A glutamate on one of the target's helices sits at the center of this site, cradled by hydrogen bonds from the binder's CDR2 loop. The target is a MarR family transcriptional regulator from a Caulobacteraceae bacterium, and the binder is a nanobody. All structures and binding effects here are inferred by computation, not observed.

Target sequence: MERGNKEREDIMTKQKAIALSILETLTESKTGGMPAGHMFAALMSFCGHMEFNSILSALERGGLVQVSNHYVTPTDKARALFVKEAAQ

Starting nanobody: EVQLVESGGGQVETGGSLRLSCQASGSGFSLYSMAWFRQRPGKEREFVATITGRLRYPTYGSSVKGRFTISRDNAKSTVYLQMNSLKPEDTAVYYCYAFRGASNSWGQGTQVTVSS

A model of the two together, with the target as the first chain:
Amino acid sequence: MERGNKEREDIMTKQKAIALSILETLTESKTGGMPAGHMFAALMSFCGHMEFNSILSALERGGLVQVSNHYVTPTDKARALFVKEAAQ
Amino acid sequence: EVQLVESGGGQVETGGSLRLSCQASGSGFSLYSMAWFRQRPGKEREFVATITGRLRYPTYGSSVKGRFTISRDNAKSTVYLQMNSLKPEDTAVYYCYAFRGASNSWGQGTQVTVSS
Repeated sequence: MERGNKEREDIMTKQKAIALSILETLTESKTGGMPAGHMFAALMSFCGHMEFNSILSALERGGLVQVSNHYVTPTDKARALFVKEAAQ
Repeated sequence: EVQLVESGGGQVETGGSLRLSCQASGSGFSLYSMAWFRQRPGKEREFVATITGRLRYPTYGSSVKGRFTISRDNAKSTVYLQMNSLKPEDTAVYYCYAFRGASNSWGQGTQVTVSS
């Protein structure tokens, strides 16, 4: 259905924007992390809690974050992406 | 924290253009991701465009891609939405939104009306 396809594209675009914002937040600090609940509180207008956790899981599967005890930290892979992007 | 004030809304004919501005006050603007949302009559608020603070990476909703351009001027603490080829379905209240870590802020909104 045309409506379903457009809705899926909009959902995927929004998820990418949220993922990039999460990575920018996490990579701006030398301590390198924050509680997942704090990030979700700032993103509640974009997405529900299940969608937020799905985005975090995708980032973790991609090697960009680590999640332990509801605390999210960026990996060296994530930091390298932002150094490379800033150089361009 | 930042406070956001939108401007540039108004009435324009189909096919016309408008540029929205959102000026931030407060500290740390360059670290915030900035976004535009809109609420069309009878609809839920929907994502329009976003631009990240550090990489200034723009992303667009499918209904506006190719017609709208988001940009930012960190020296002026301002984010812009250039809206071209406007259609009646773009009629909405447009909201500026800022996000950084656990912090977020919404603007009050500016009305855009596109007449046939």

Numbering runs sequentially along each chain, with no antibody scheme. The central glutamate is target Glu24. Nearby, target Glu28 pairs with the binder's CDR3, while target Phe46 meets both CDR3 and the framework. Each design edits the incumbent, the best design so far, and is judged against it.

Q: Do L31Y and F99Y together improve predicted binding to the target?

A: Yes, and this design becomes the incumbent. In CDR1, Leu31 only grazes target Glu28, whereas Tyr31 rests against it. In CDR3, Tyr99 keeps the phenylalanine's contacts with target Ser21 and Leu43 and adds Phe46. Binder Ser33 loses its hydrogen bond to target Ser21, but fuller aromatic packing may outweigh that. Neither edit can be credited alone.

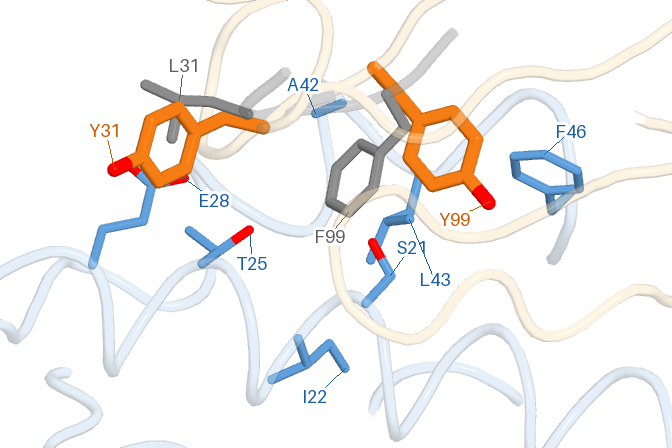
F99Y and L31Y near target Ser21, Glu28, Leu43 and Phe46, with old side chains gray, new ones orange and target residues blue. Dashes in these pictures mark polar contacts in a single prediction; only those that persist from model to model count as bonds in the text.

Q: How would you tag the R54V design: better, worse or tie?

A: Worse in the prediction, by a wide margin. Arg54 in CDR2 hydrogen-bonds to target Glu24 and Thr27 and lies against Phe82. With valine, no reliable complex emerges. A short, branched hydrocarbon probably cannot replace arginine's reach and hydrogen-bond donors.

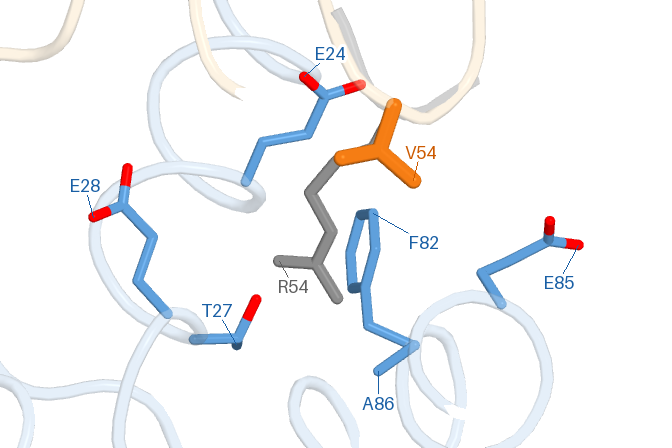
R54V laid onto the earlier design's pose, near target Glu24, Thr27 and Phe82.

Q: Does R100P leave predicted binding better or worse than the incumbent's?

A: Much worse. Arg100 in CDR3 lies along target Glu28 and forms a salt bridge with it, while the proline design has no trustworthy placement. Proline removes the charge and restricts the backbone, and either could be responsible.

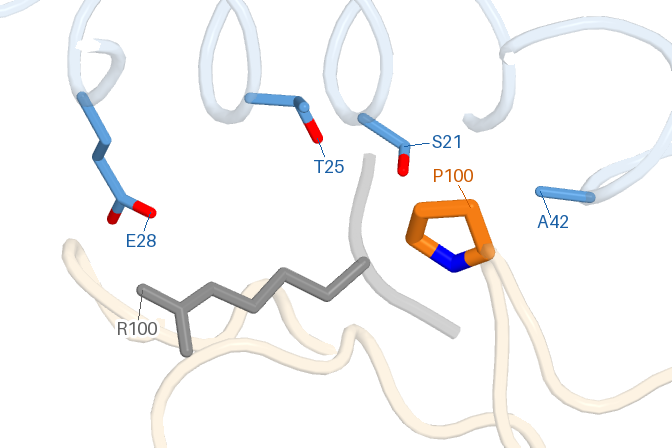
R100P near target Thr25 and Glu28.

Q: Consider N104F. Does it raise, lower or preserve predicted binding?

A: It raises it, and the edit is kept. Asn104 in CDR3 hardly reaches target Ala41 and Ala42, but Phe104 settles against both. Their small methyl groups offer an accessible nonpolar patch that a flat ring plausibly covers better than a polar amide.

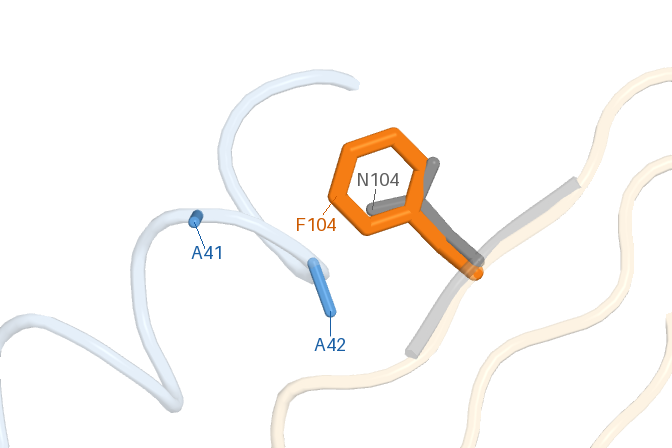
N104F beside target Ala41 and Ala42.

Q: What verdict would you give A102Y?

A: Unfavorable; predicted binding goes down. Ala102 in CDR3 already touches target His38, and Tyr102 finds no further partner. The ring may be more bulk than this part of the loop comfortably holds.

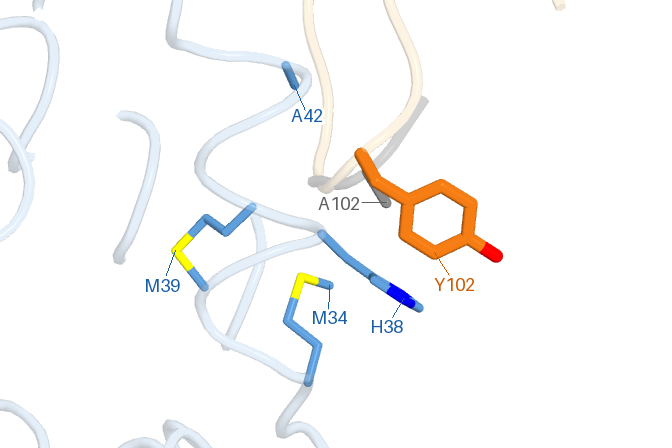
A102Y near target Met34, His38 and Met39.

Q: What do Y97P, S103V and F104L do to the binder's predicted affinity?

A: They lower it sharply, leaving no credible bound arrangement. In the incumbent's CDR3, Tyr97 hydrogen-bonds to the backbone of target Ala42 and presses on Phe46, Ser103 brushes Ala42, and Phe104 covers Ala41 and Ala42. Losing the rings or stiffening the loop's base with proline could each contribute.

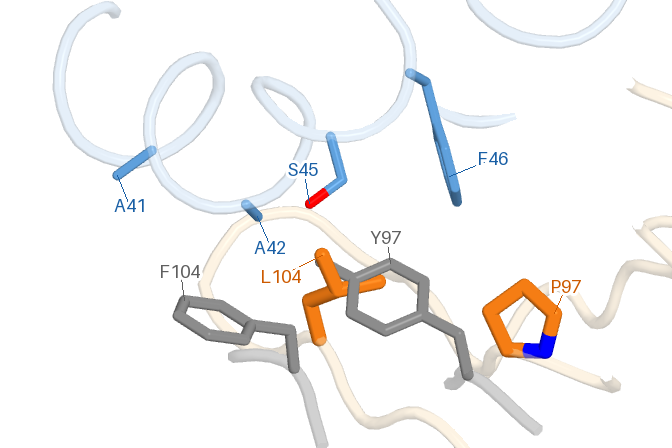
Y97P and F104L near target Ala41, Ala42, Ser45 and Phe46.

Q: Does A102S improve predicted binding?

A: Yes, and Ser102 joins the incumbent. Like alanine, it sits against target His38, while far away framework Lys65 gains a salt bridge to target Asp10. The local contacts do not explain the gain, though the contrast with tyrosine suggests that a small polar side chain suits this spot.

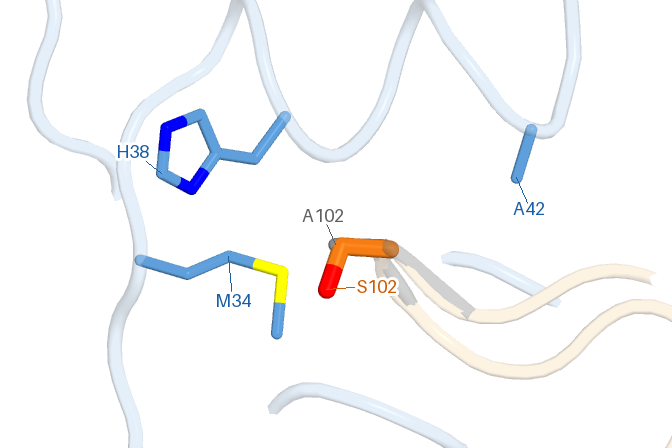
A102S near target Met34, His38 and Ala42.

Q: Which tag fits the design with L55P and Y99N: better, worse or tie?

A: Worse, with a large predicted loss and no dependable pose. Leu55 in CDR2 nestles against target Leu20, Phe82 and Glu85, and its backbone hydrogen-bonds to Glu24. Proline has no backbone NH to donate, and asparagine lacks the ring that Tyr99 lays against target Leu43 and Phe46. Either loss might suffice.

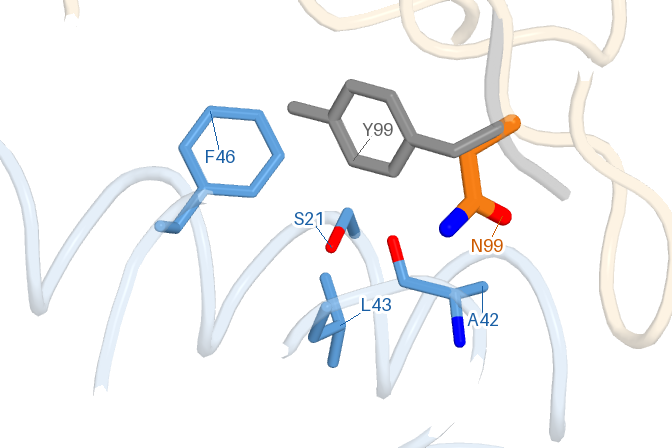
Y99N laid onto the earlier design's pose, near target Ser21, Leu43 and Phe46.

Q: Do Y31R, G53A and S103D leave the binder better or worse off than the incumbent?

A: Neither; predicted binding looks about equal, so the incumbent stays. Arg31 only skims target Glu28, where tyrosine packed. Ala53 in CDR2 keeps glycine's backbone hydrogen bond to target Glu24, and Asp103, like serine, scarcely meets target Ala42. New hydrogen bonds from binder Arg54 to the backbone of target Phe82, and from binder Thr59 to target Thr13, may offset the lost packing.

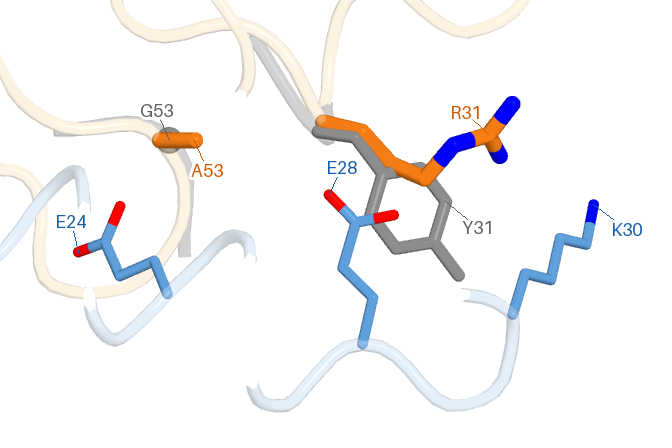
Y31R and G53A near target Glu24, Glu28 and Lys30.

Q: Consider Y31L, R56D and F104I. Do they raise, lower or preserve predicted binding?

A: They lower it greatly. Leu31 largely lets go of target Glu28, and Ile104 keeps target Ala42 but loses Ala41. In CDR2, Arg56 lightly touches target Glu24, whereas Asp56 has no stable partner and may be repelled by that acid. Framework contacts with target Asp10, Lys14 and Ser45 also vanish, so the damage is widespread and hard to assign.

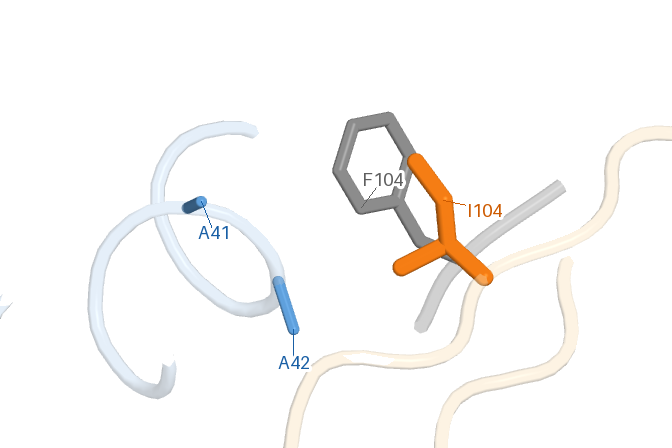
F104I beside target Ala41 and Ala42.

Q: What is your verdict on Y57W?

A: Strongly unfavorable; predicted binding falls. Tyr57 in CDR2 lies across target Lys16, Ala17 and Leu20, but tryptophan retains only Leu20. Binder Gly53 also loses its bond to target Glu24, and binder Tyr31 and Thr59 lose packing. The larger ring seems to fit this helix face poorly and unsettle its neighbors.

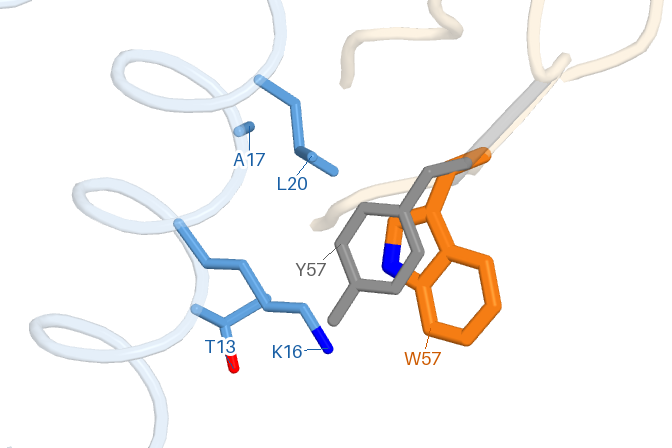
Y57W near target Thr13, Lys16, Ala17 and Leu20.

Q: What do Y31S, L55F and G101R do to predicted affinity?

A: They lower it steeply, and the binder can no longer be placed with confidence. Serine gives up the Tyr31 ring at target Glu28, and phenylalanine adds bulk where Leu55 meets target Leu20 and Phe82. Gly101 in CDR3 is close enough to hydrogen-bond to target Thr25 through its backbone, so arginine may lack room. The individual effects remain unresolved.

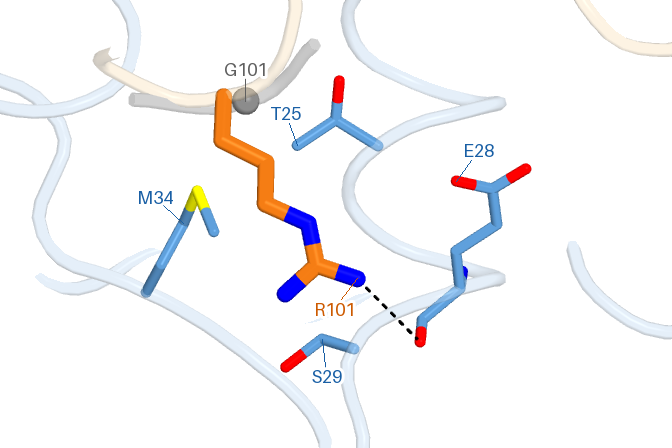
G101R near target Thr25, Glu28, Ser29 and Met34.

Q: Do G53R, R56L and S102P improve predicted binding?

A: No, they make it much worse. Arg53 trades glycine's backbone bond to target Glu24 for a salt bridge with Glu28, and Leu56 loses arginine's faint touch on Glu24. Pro102 adds target Met34 to the existing His38 contact. Binder Thr52 also loses its hydrogen bond to target Glu24, so the new contacts probably fail to repay a disrupted grip on that glutamate.

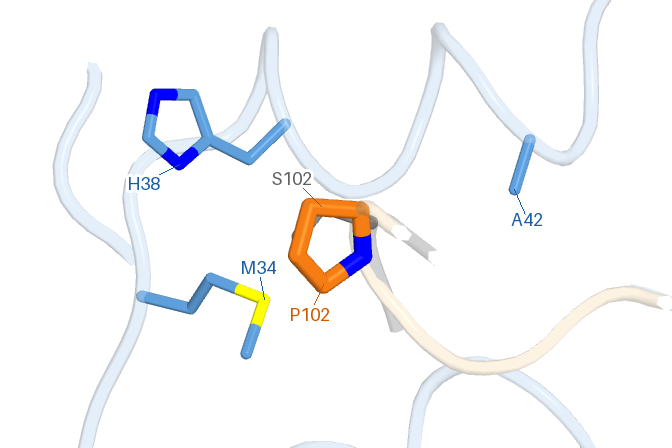
S102P near target Met34, His38 and Ala42.

Q: How would you tag G53A on its own: better, worse or tie?

A: Worse, and the predicted drop is large. Alanine keeps glycine's backbone hydrogen bond to target Glu24, so the contacts offer no explanation. The same edit was part of a tie alongside Y31R and S103D, which suggests that its effect depends on its company.

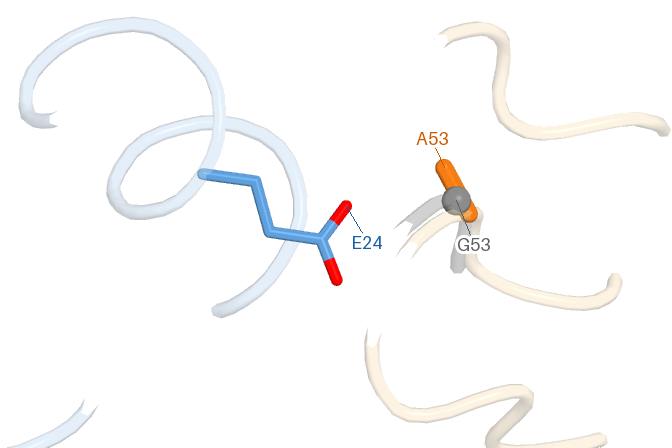
G53A beside target Glu24.

Q: Do T52D and Y99S leave predicted binding better or worse than the incumbent's?

A: Far worse, with no convincing complex. Thr52 in CDR2 hydrogen-bonds to target Glu24, and aspartate would set one negative charge against another. Serine meanwhile removes the Tyr99 ring from target Ser21, Leu43 and Phe46. Both are plausible causes.

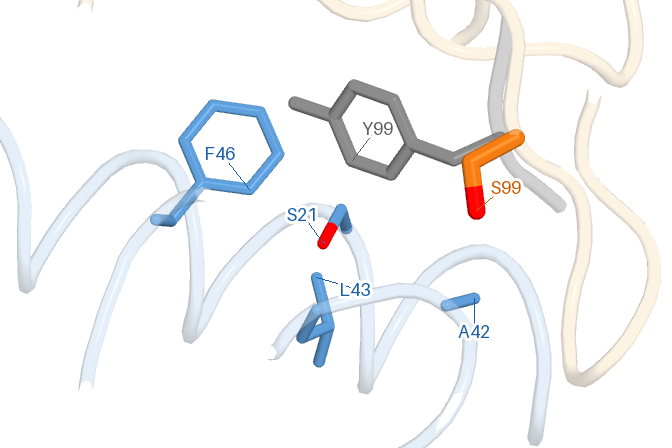
Y99S laid onto the earlier design's pose, near target Ser21, Leu43 and Phe46.

Q: Consider Y97M. Does it raise, lower or preserve predicted binding?

A: It lowers it. Met97 keeps target Phe46 and touches Ser45, but cannot make tyrosine's hydrogen bond to the backbone of Ala42. CDR2 also loses some packing on target Ala17, Leu20 and Phe46. Tyrosine's pairing of a rigid ring with a hydroxyl probably helps seat the binder.

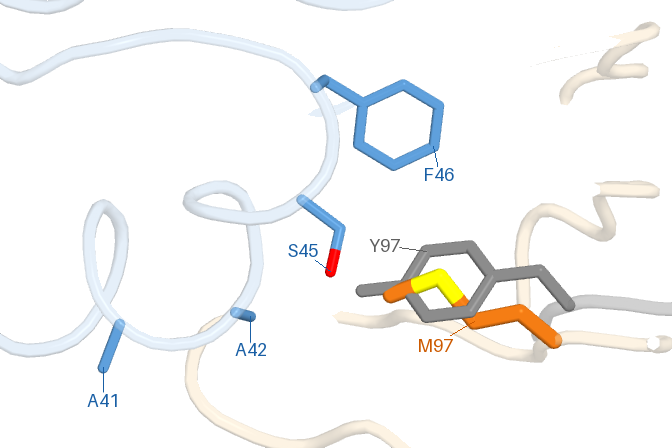
Y97M near target Ala42, Ser45 and Phe46.

Q: What verdict does T59Q deserve?

A: Unfavorable; predicted binding goes down a long way. Thr59 in CDR2 rests on target Thr13 and Lys14. Glutamine keeps both and adds Ala17, while framework Phe47 loses target Lys14. The longer side chain may crowd this region, although the contacts hardly account for so large a fall.

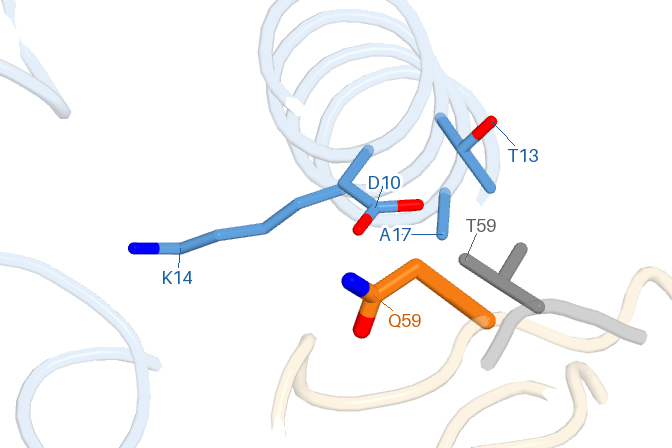
T59Q near target Thr13, Lys14 and Ala17.

Q: What do S102L and F104L do to predicted affinity?

A: They lower it severely, and no reliable pose remains. Leucine replaces both the small serine at target His38 and the flat ring over target Ala41 and Ala42. The result fits a preference for small residues at binder position 102 and an aromatic at 104, without isolating either.

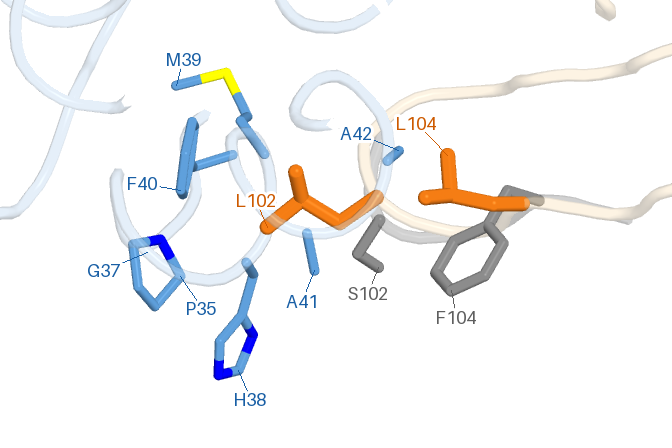
S102L and F104L laid onto the earlier design's pose, near target His38, Ala41 and Ala42.

Q: Do Y31R, G53A and P58T improve predicted binding?

A: Yes, and all three enter the incumbent. Arg31 again only skims target Glu28, Ala53 keeps the backbone bond to target Glu24, and binder Thr59 gains a hydrogen bond to target Thr13. Position 58 in CDR2 makes no lasting contact as proline or threonine. The earlier tie had S103D instead of P58T, so releasing the proline may help the loop settle, but P58T is never tested alone.

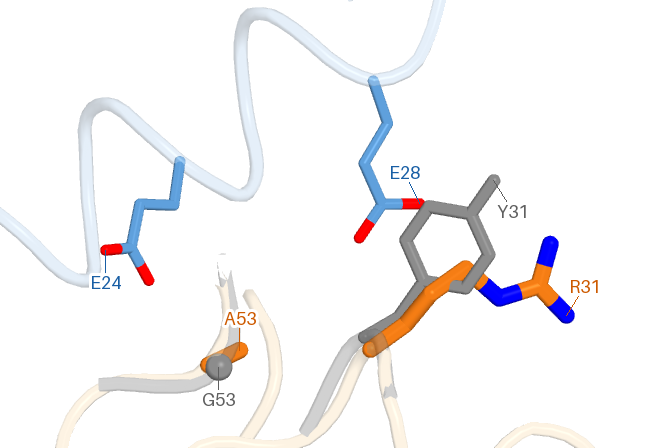
G53A and Y31R near target Glu24 and Glu28.

That incumbent is the best design overall. It carries L31R, G53A, P58T, F99Y, A102S and N104F, has a confidently modeled interface, and is predicted to bind far better than the starting nanobody.

Final sequence: EVQLVESGGGQVETGGSLRLSCQASGSGFSRYSMAWFRQRPGKEREFVATITARLRYTTYGSSVKGRFTISRDNAKSTVYLQMNSLKPEDTAVYYCYAYRGSSFSWGQGTQVTVSS

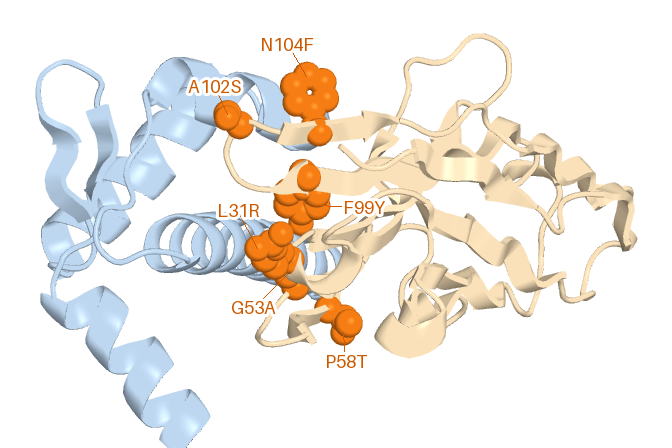
The final complex, with the target pale blue, the binder pale orange and side chains that differ from the start as orange spheres.

Around the target's acids, the predictions favor hydrogen-bond donors and well-placed positive charge. Target Glu24 is held by binder Thr52 and the backbone of residues 53 to 55. Binder Arg54 reaches target Thr27 and Phe82, while binder Arg100 pairs with target Glu28.

On the less polar surfaces, they favor close-fitting rings: binder Tyr97 and Tyr99 around target Phe46, binder Phe104 over target Ala41 and Ala42, and binder Tyr57 along target Lys16, Ala17 and Leu20. Binder Leu55 fills the space by target Leu20 and Phe82. Small polar residues are preferred at binder positions 59 and 102, while Arg31, Ala53 and Thr58 are supported only as a set.

The predictions argue against replacing Arg54, Arg100 or Tyr97, and against extra bulk at binder positions 57, 59 and 102. Less certainly, because the evidence comes from combined edits, they discourage acids near target Glu24, new prolines in the contact loops, and loss of the rings at binder positions 99 and 104.